The target is a NIPSNAP domain-containing protein: MKILQRGIMKIAPGKMAEAMELNQKLMAISSRYGMPTTGMRMYRPFTGGGDAMHTIVFELEWDSLTEMAAFYEKMMADPEWQAQMSEWDMVLENHQVELYSVMS

The starting antibody Fv, numbered sequentially along each chain, is: VH: QVQLVQSGAEVKKPGSSVKVSCKASGGVTKNYVMHWVRQAPGQGLEWMGGITFISGTADYNQRFKGRVTITADESTSTAYMELSSLRSEDTAVYYCARETSFGIFPIPLGYWGQGTLVTVSS VL: DIVMTQTPLSLSVTPGQPASISCRSSQSLLDFLLMNHLHWYLQKPGQSPQLLIYFGKFRYSGVPDRFSGSGSGTDFTLKISRVEAEDVGVYYCMQSFTDLLTFGQGTKLEIK

Modelled complex:
Amino acid sequence: MKILQRGIMKIAPGKMAEAMELNQKLMAISSRYGMPTTGMRMYRPFTGGGDAMHTIVFELEWDSLTEMAAFYEKMMADPEWQAQMSEWDMVLENHQVELYSVMS
Amino acid sequence: QVQLVQSGAEVKKPGSSVKVSCKASGGVTKNYVMHWVRQAPGQGLEWMGGITFISGTADYNQRFKGRVTITADESTSTAYMELSSLRSEDTAVYYCARETSFGIFPIPLGYWGQGTLVTVSS
Amino acid sequence: DIVMTQTPLSLSVTPGQPASISCRSSQSLLDFLLMNHLHWYLQKPGQSPQLLIYFGKFRYSGVPDRFSGSGSGTDFTLKISRVEAEDVGVYYCMQSFTDLLTFGQGTKLEIK
């Protein structure tokens, strides 16, 4: 059963450039452990006033919960991933993660 | 970089109340749970409750029978714990502790305040 | 409430020797993503507790690799491969599987 992971990030005003740099580092770490690229998409809200300028939505698709769990087990053991926690506290006002079963 | 700084030690009489503050600094995130944990002298850690900072929704350990009230002021990044009807057995160090906010699996109690000693003496 | 039981409640260890602390929960802490909601903390004398191991096995930032966590479901173990003088203090396990967090009783580690 495929799983859609959807992350919603609210970036602090004036911090978008730093957030994109952190995201590039995060993507580099993730590629080491085989993060899927299928269904990977990044969005900005089309409407929503001032908050739209600071919101980024990220999506990726997993072939299974088992694939997802195995990936995060490897990521969470990586010292570079662990360093990201405090760095994101400086740029990210809010982060929500949603998981969906892909219906077919 | 995230720091939790608590208010100073207090001496209280039985039957009174105490309100301990915990100010978070060093980051911009506001969507996390702030927890309160106490430790009586020579004893273990006891969870008292927690508050989701941005919503103000609090959960409590029922062992305190409604004597604890946890609140948050988002504008100052400060959480408060008030314990009423104090007894001598409430003498303890009171800690605030915050979950981490980044990632799919937040880590509870990743950051800790320095603790606030509350002494209840007759 | 989930009851957390630690054994032993105290240890006296010669420097350089290993130490092992057990934690048992009254119910499984394993979620649907196969993550164990069990965490280990150290409280050094006169200090606040500090996180050592999260989700049963992951070392927190800055924690030496002589610390390791293992186990799943209801039975968990913290190991120190070679105890050092700075490791003295009280070790606690804590569960976050429910919204009502509970700690083990603590294990006091001393140096002989």

All structures and outcomes here are computed rather than measured, with binding predicted from a model's score for the interface.

The first mutant, light-chain p.Phe58Ser, ranks worse than the starting sequence, which remains the parent. In CDR-L2, the phenylalanine lies across Glu73, Met76 and Ala77 of a target helix. The model cannot place the serine reliably, so lost nonpolar cover is only a likely explanation.

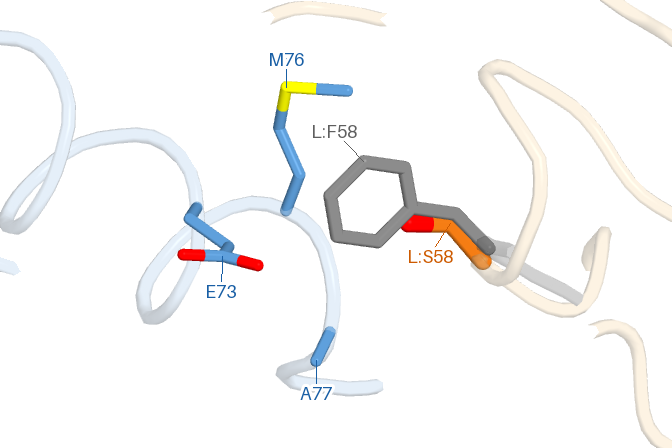
Light-chain p.Phe58Ser, with the old side chain gray, the new one orange, and target Glu73, Met76 and Ala77 blue. The close-ups each come from a single predicted structure, whose polar contacts are dashed; only those that persist from model to model count as bonds in the text.

Heavy-chain p.Thr100Ile + p.Ile104Pro, both in CDR-H3, scores about level with the parent sequence and is not kept. Isoleucine at 100 meets target Met85, as threonine does. Proline at 104 retains target Tyr72 but gives up Met68, Val97 and Leu99, with no evident net cost to the pair.

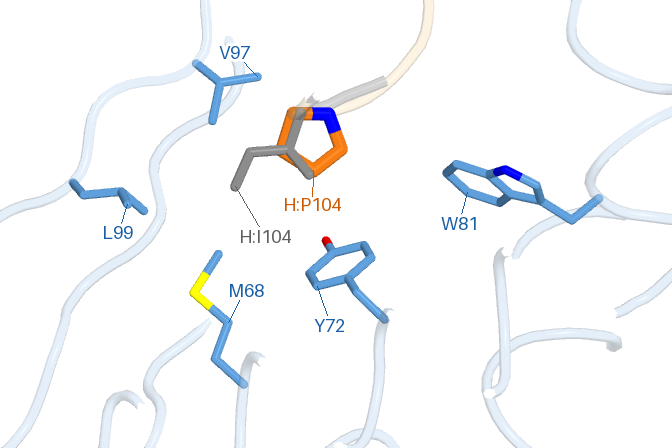
Heavy-chain p.Ile104Pro with target Met68, Tyr72, Val97 and Leu99.

Heavy-chain p.Gly103Leu + light-chain p.Phe32Tyr ranks better and becomes the parent sequence. The CDR-H3 leucine, like the glycine, only grazes target His95 and Val97, and the CDR-L1 ring stays against target Leu65. Elsewhere, heavy-chain Thr29 gains a hydrogen bond to target Asp89. Replacing glycine may restrain the loop, but neither change can be credited alone.

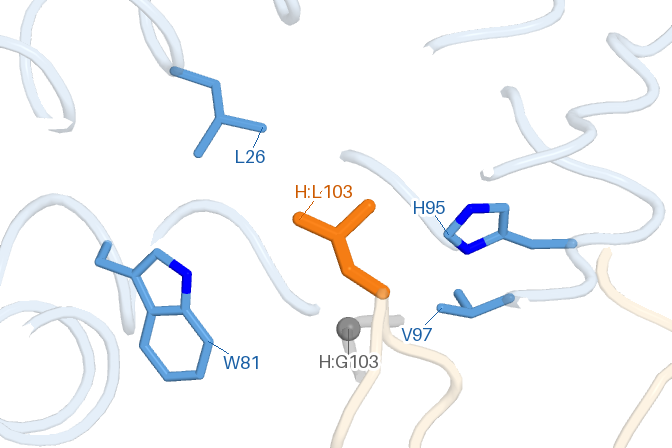
Heavy-chain p.Gly103Leu with target Leu26, Trp81, His95 and Val97.

Light-chain p.Phe58Met is predicted to destabilize the complex and is dropped. Methionine reaches the same target residues, Glu73, Met76 and Ala77, while heavy-chain Ile107 loses target Met85. A flat, rigid ring probably fits this helix surface better than a flexible chain does.

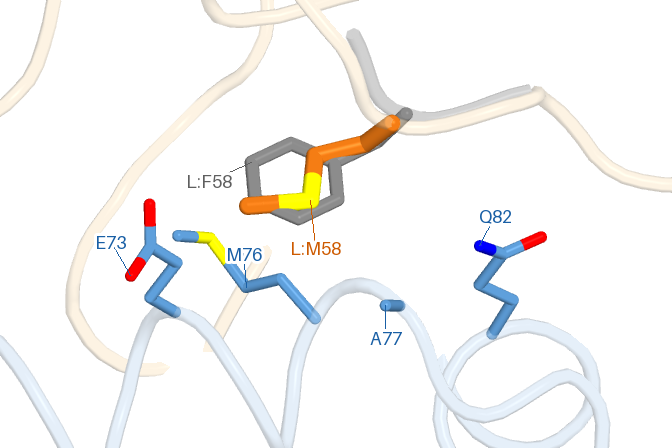
Light-chain p.Phe58Met beside target Glu73, Met76 and Ala77.

With heavy-chain p.Thr29Ser, the ranking is essentially unchanged and the parent sequence stays. The CDR-H1 threonine hydrogen-bonds to target Asp89 and the Leu92 backbone, whereas serine merely skims that stretch, suggesting that these bonds contribute little.

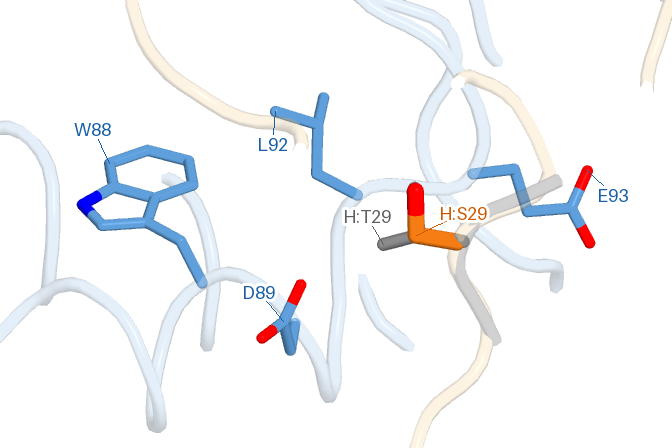
Heavy-chain p.Thr29Ser near target Asp89, Leu92 and Glu93.

Heavy-chain p.Thr29Tyr + p.Asn31Asp also roughly ties with the parent sequence and is set aside. Tyrosine trades the threonine's bonds for contact along target Asp89, Leu92, Glu93 and Asn94, with a main-chain bond to Leu92. Aspartate stays against target Asn94 but lacks the asparagine's hydrogen bonds to it and to the His95 backbone. Gains and losses may cancel.

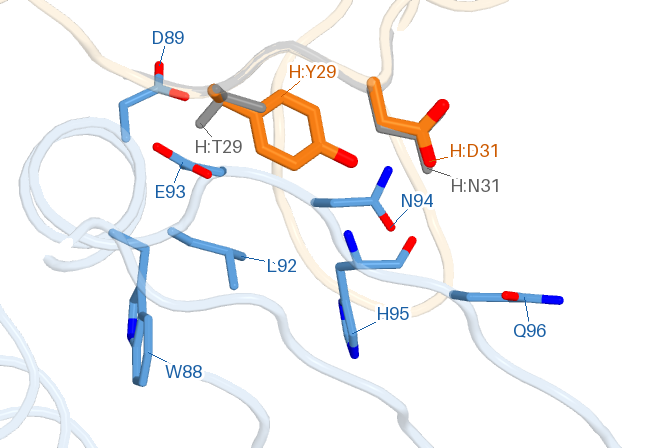
Heavy-chain p.Thr29Tyr + p.Asn31Asp with target Asp89, Leu92, Glu93, Asn94 and His95.

Heavy-chain p.Gly26Pro + p.Thr100Ile scores above the parent sequence, and both changes are carried forward. In CDR-H1, proline rests against target Met90, which glycine hardly reaches. Isoleucine engages target Met85, where the threonine by now has no consistent partner. Nonpolar cover on either methionine could explain the gain, as could a stiffer CDR-H1.

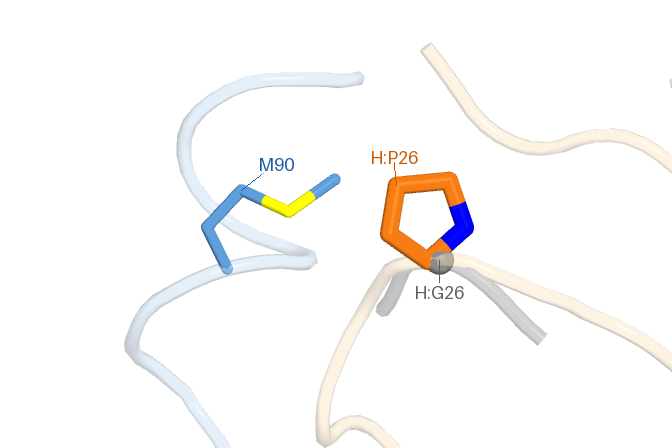
Heavy-chain p.Gly26Pro beside target Met90.

Heavy-chain p.Val28Ile + light-chain p.Phe58Asn ranks far worse. Isoleucine keeps target Met90 and Val91 but loses the valine's contacts with Ala12 and Glu93, and heavy-chain residues 28 and 29 both lose their main-chain bonds to target Asp89. Asparagine holds only Met76 of the phenylalanine's target patch. Extra bulk may displace CDR-H1 while the small amide leaves the helix exposed.

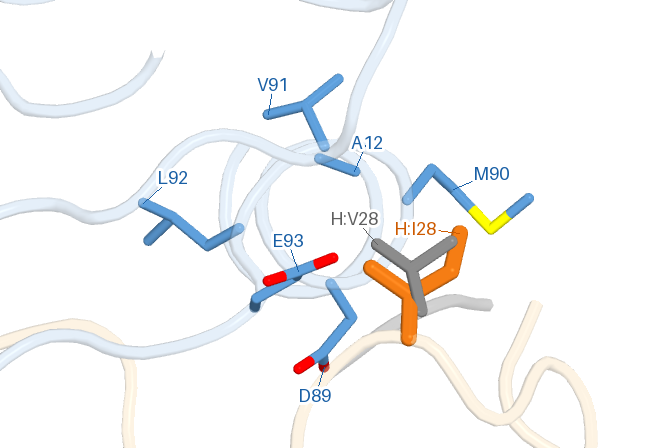
Heavy-chain p.Val28Ile among target Ala12, Asp89, Met90, Val91 and Glu93.

The mutant heavy-chain p.Ile54Leu + light-chain p.Phe58Trp is far inferior by the score. Leucine in CDR-H2 preserves the contact with target Asn94. Tryptophan still covers target Glu73, Met76 and Ala77, adding a hydrogen bond to the Glu73 backbone. These local contacts do not explain the fall, though elsewhere heavy-chain Val28 loses target Glu93 and heavy-chain Phe105 loses target Met76.

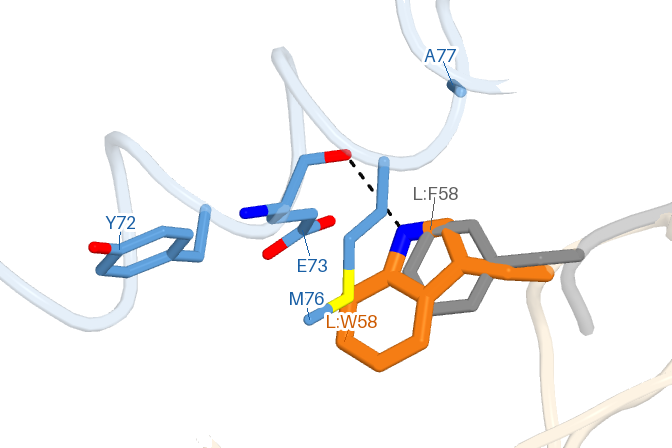
Light-chain p.Phe58Trp with target Tyr72, Glu73, Met76 and Ala77.

Heavy-chain p.Pro106Lys is predicted to stabilize the complex and enters the parent sequence. Neither residue at this CDR-H3 position contacts the target consistently, so the effect is probably indirect, perhaps a loop resettling once free of proline's constraint. Heavy-chain Phe105 gains target Trp81, light-chain Tyr32 gains target Leu99, and light-chain Leu33 exchanges target Leu65 for Ala69.

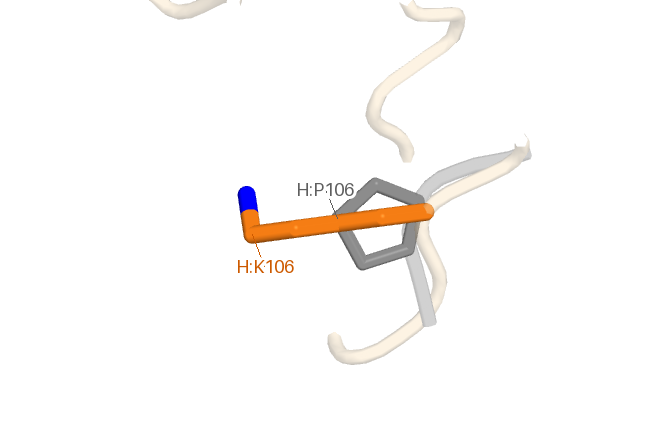
Heavy-chain p.Pro106Lys, with no target residue near enough to draw.

Heavy-chain p.Pro26Tyr + p.Asn31His scores below this new parent sequence. Tyrosine takes over the proline's contact with target Met90. Histidine lies against target Asn94 and His95 and keeps the bond to the His95 backbone, but loses the asparagine's main-chain pairing with Glu93. Heavy-chain Val28 also leaves target Ala12, suggesting that CDR-H1 sits less snugly.

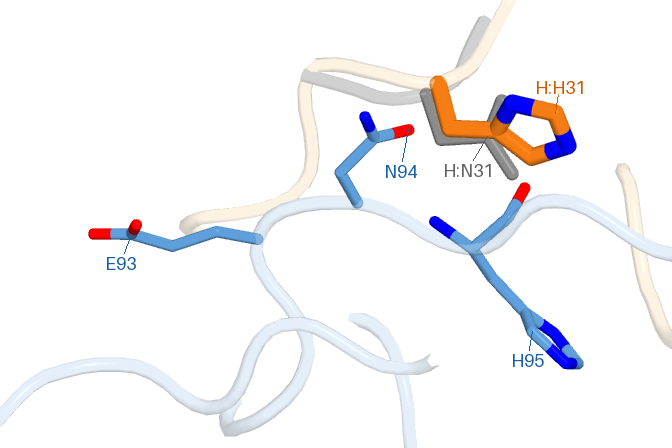
Heavy-chain p.Asn31His alongside target Glu93, Asn94 and His95.

Heavy-chain p.Phe102Val + light-chain p.Phe58Trp is less likely to bind, by the model. The CDR-H3 phenylalanine nestles among target Leu26, Trp81, Gln84, Met85 and Trp88, whereas valine reaches only Met76 and Trp81. Tryptophan keeps the existing helix contacts, but heavy-chain Val28 loses target Ala12, Met90 and its bond to Asp89. An underfilled pocket is plausible, though the tryptophan may share the blame.

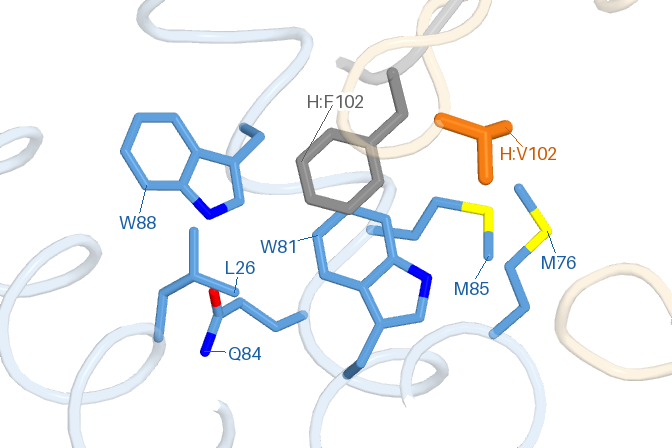
Heavy-chain p.Phe102Val with target Leu26, Met76, Trp81, Met85 and Trp88.

Heavy-chain p.Asn31Tyr + p.Ile100Lys scores far below the parent sequence. Tyrosine touches target Glu93 and Asn94 without the asparagine's bonds to that strand's backbone. Lysine gives up target Met85 for a hydrogen bond to Ser86 and a salt bridge to Asp89, while heavy-chain Val28 loses target Ala12, Met90 and Val91. The new polar links apparently cannot repay the lost packing and strand pairing.

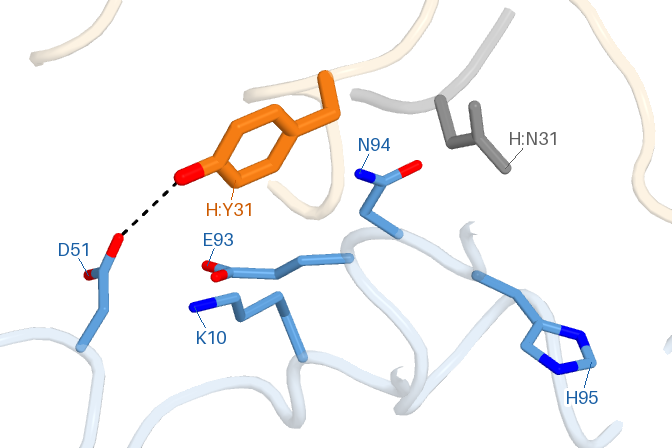
Heavy-chain p.Asn31Tyr near target Glu93, Asn94 and His95.

Heavy-chain p.Val28Glu + p.Arg98Ser is predicted to destabilize the complex greatly. Glutamate retains target Ala12 and Met90 but loses Val91 and Leu92, and brings its negative charge close to Glu93. Serine in CDR-H3 offers nothing in place of the arginine's salt bridge to target Asp89. Both changes look electrostatically ill suited to this acidic patch.

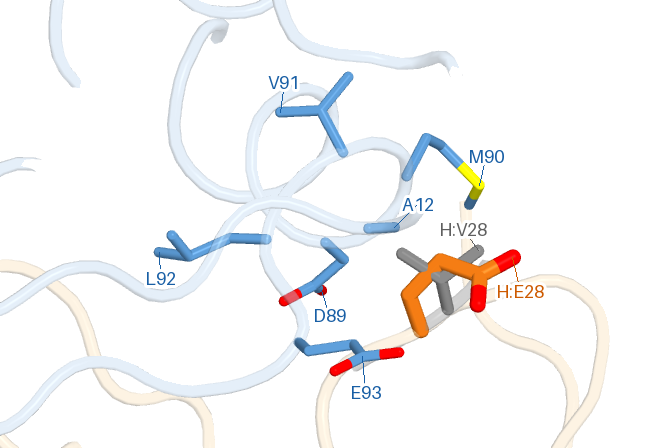
Heavy-chain p.Val28Glu among target Ala12, Asp89, Met90 and Glu93.

With heavy-chain p.Pro26Ala + p.Phe102Met, the design ranks far worse. Alanine scarcely reaches the proline's partner, target Met90. Methionine retains target Trp81 and Met85 but not Leu26, Gln84 or Trp88, and heavy-chain Ile100 slips off target Met85. Nonpolar contact thins in both loops, so either change could be responsible.

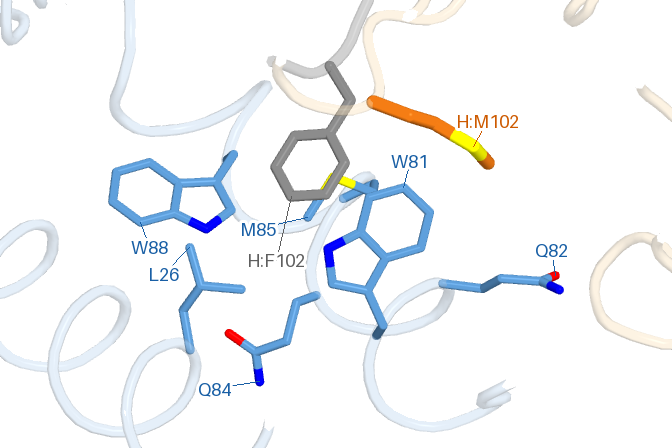
Heavy-chain p.Phe102Met with target Leu26, Trp81, Gln84, Met85 and Trp88.

Heavy-chain p.Phe102Asn + p.Leu103Ile is inferior by the score. Of the phenylalanine's pocket, asparagine contacts only target Trp81, while isoleucine keeps target Tyr72 and swaps Trp81 for Leu26. A small polar amide is probably a poor match for this hydrophobic hollow, although its effect is not isolated.

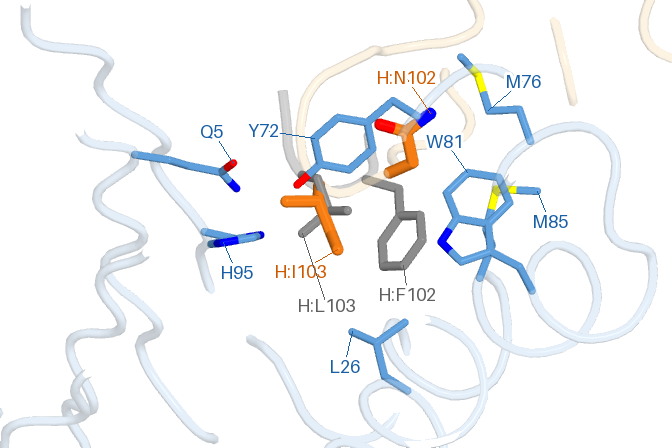
Heavy-chain p.Phe102Asn + p.Leu103Ile with target Leu26, Tyr72, Trp81 and Met85.

The best design combines heavy-chain p.Gly26Pro + p.Thr100Ile + p.Gly103Leu + p.Pro106Lys with light-chain p.Phe32Tyr. It ranks far better than the start, and its interface is predicted with confidence. Its sequence is: VH: QVQLVQSGAEVKKPGSSVKVSCKASPGVTKNYVMHWVRQAPGQGLEWMGGITFISGTADYNQRFKGRVTITADESTSTAYMELSSLRSEDTAVYYCAREISFLIFKIPLGYWGQGTLVTVSS VL: DIVMTQTPLSLSVTPGQPASISCRSSQSLLDYLLMNHLHWYLQKPGQSPQLLIYFGKFRYSGVPDRFSGSGSGTDFTLKISRVEAEDVGVYYCMQSFTDLLTFGQGTKLEIK

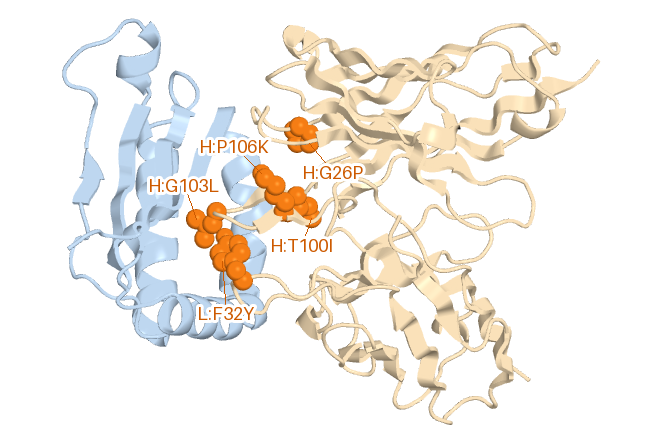
The whole final complex, with the target pale blue, the binder pale orange and side chains that differ from the start as orange spheres.

Against this target, the predictions favor hydrophobic cover of the helices, with phenylalanine at light-chain 58 and heavy-chain 102. The case is clearest at light-chain 58, over target Glu73, Met76 and Ala77, where serine and methionine each rank worse alone. Heavy-chain Phe102 fills the pocket around target Trp81 and Trp88, and every replacement ranks worse, though always alongside another change. Nearby, the favored heavy chain sets Ile100 on target Met85, puts Leu103 and Phe105 against target Tyr72 and Trp81, and has lysine rather than proline at 106.

Along the target's acidic stretch, the predictions favor heavy-chain Pro26 on target Met90, a compact nonpolar heavy-chain Val28, and backbone hydrogen bonds from heavy-chain residues 28 to 31, with latitude in the side chain at 29. Positive partners complete the modelled interface: heavy-chain Arg98 for target Asp89 and light-chain Lys57, never varied, for target Glu73. On the evidence of paired changes, the things to avoid in the heavy chain are extra bulk or negative charge at 28, rings at 31, loss of the arginine at 98 and lysine at 100.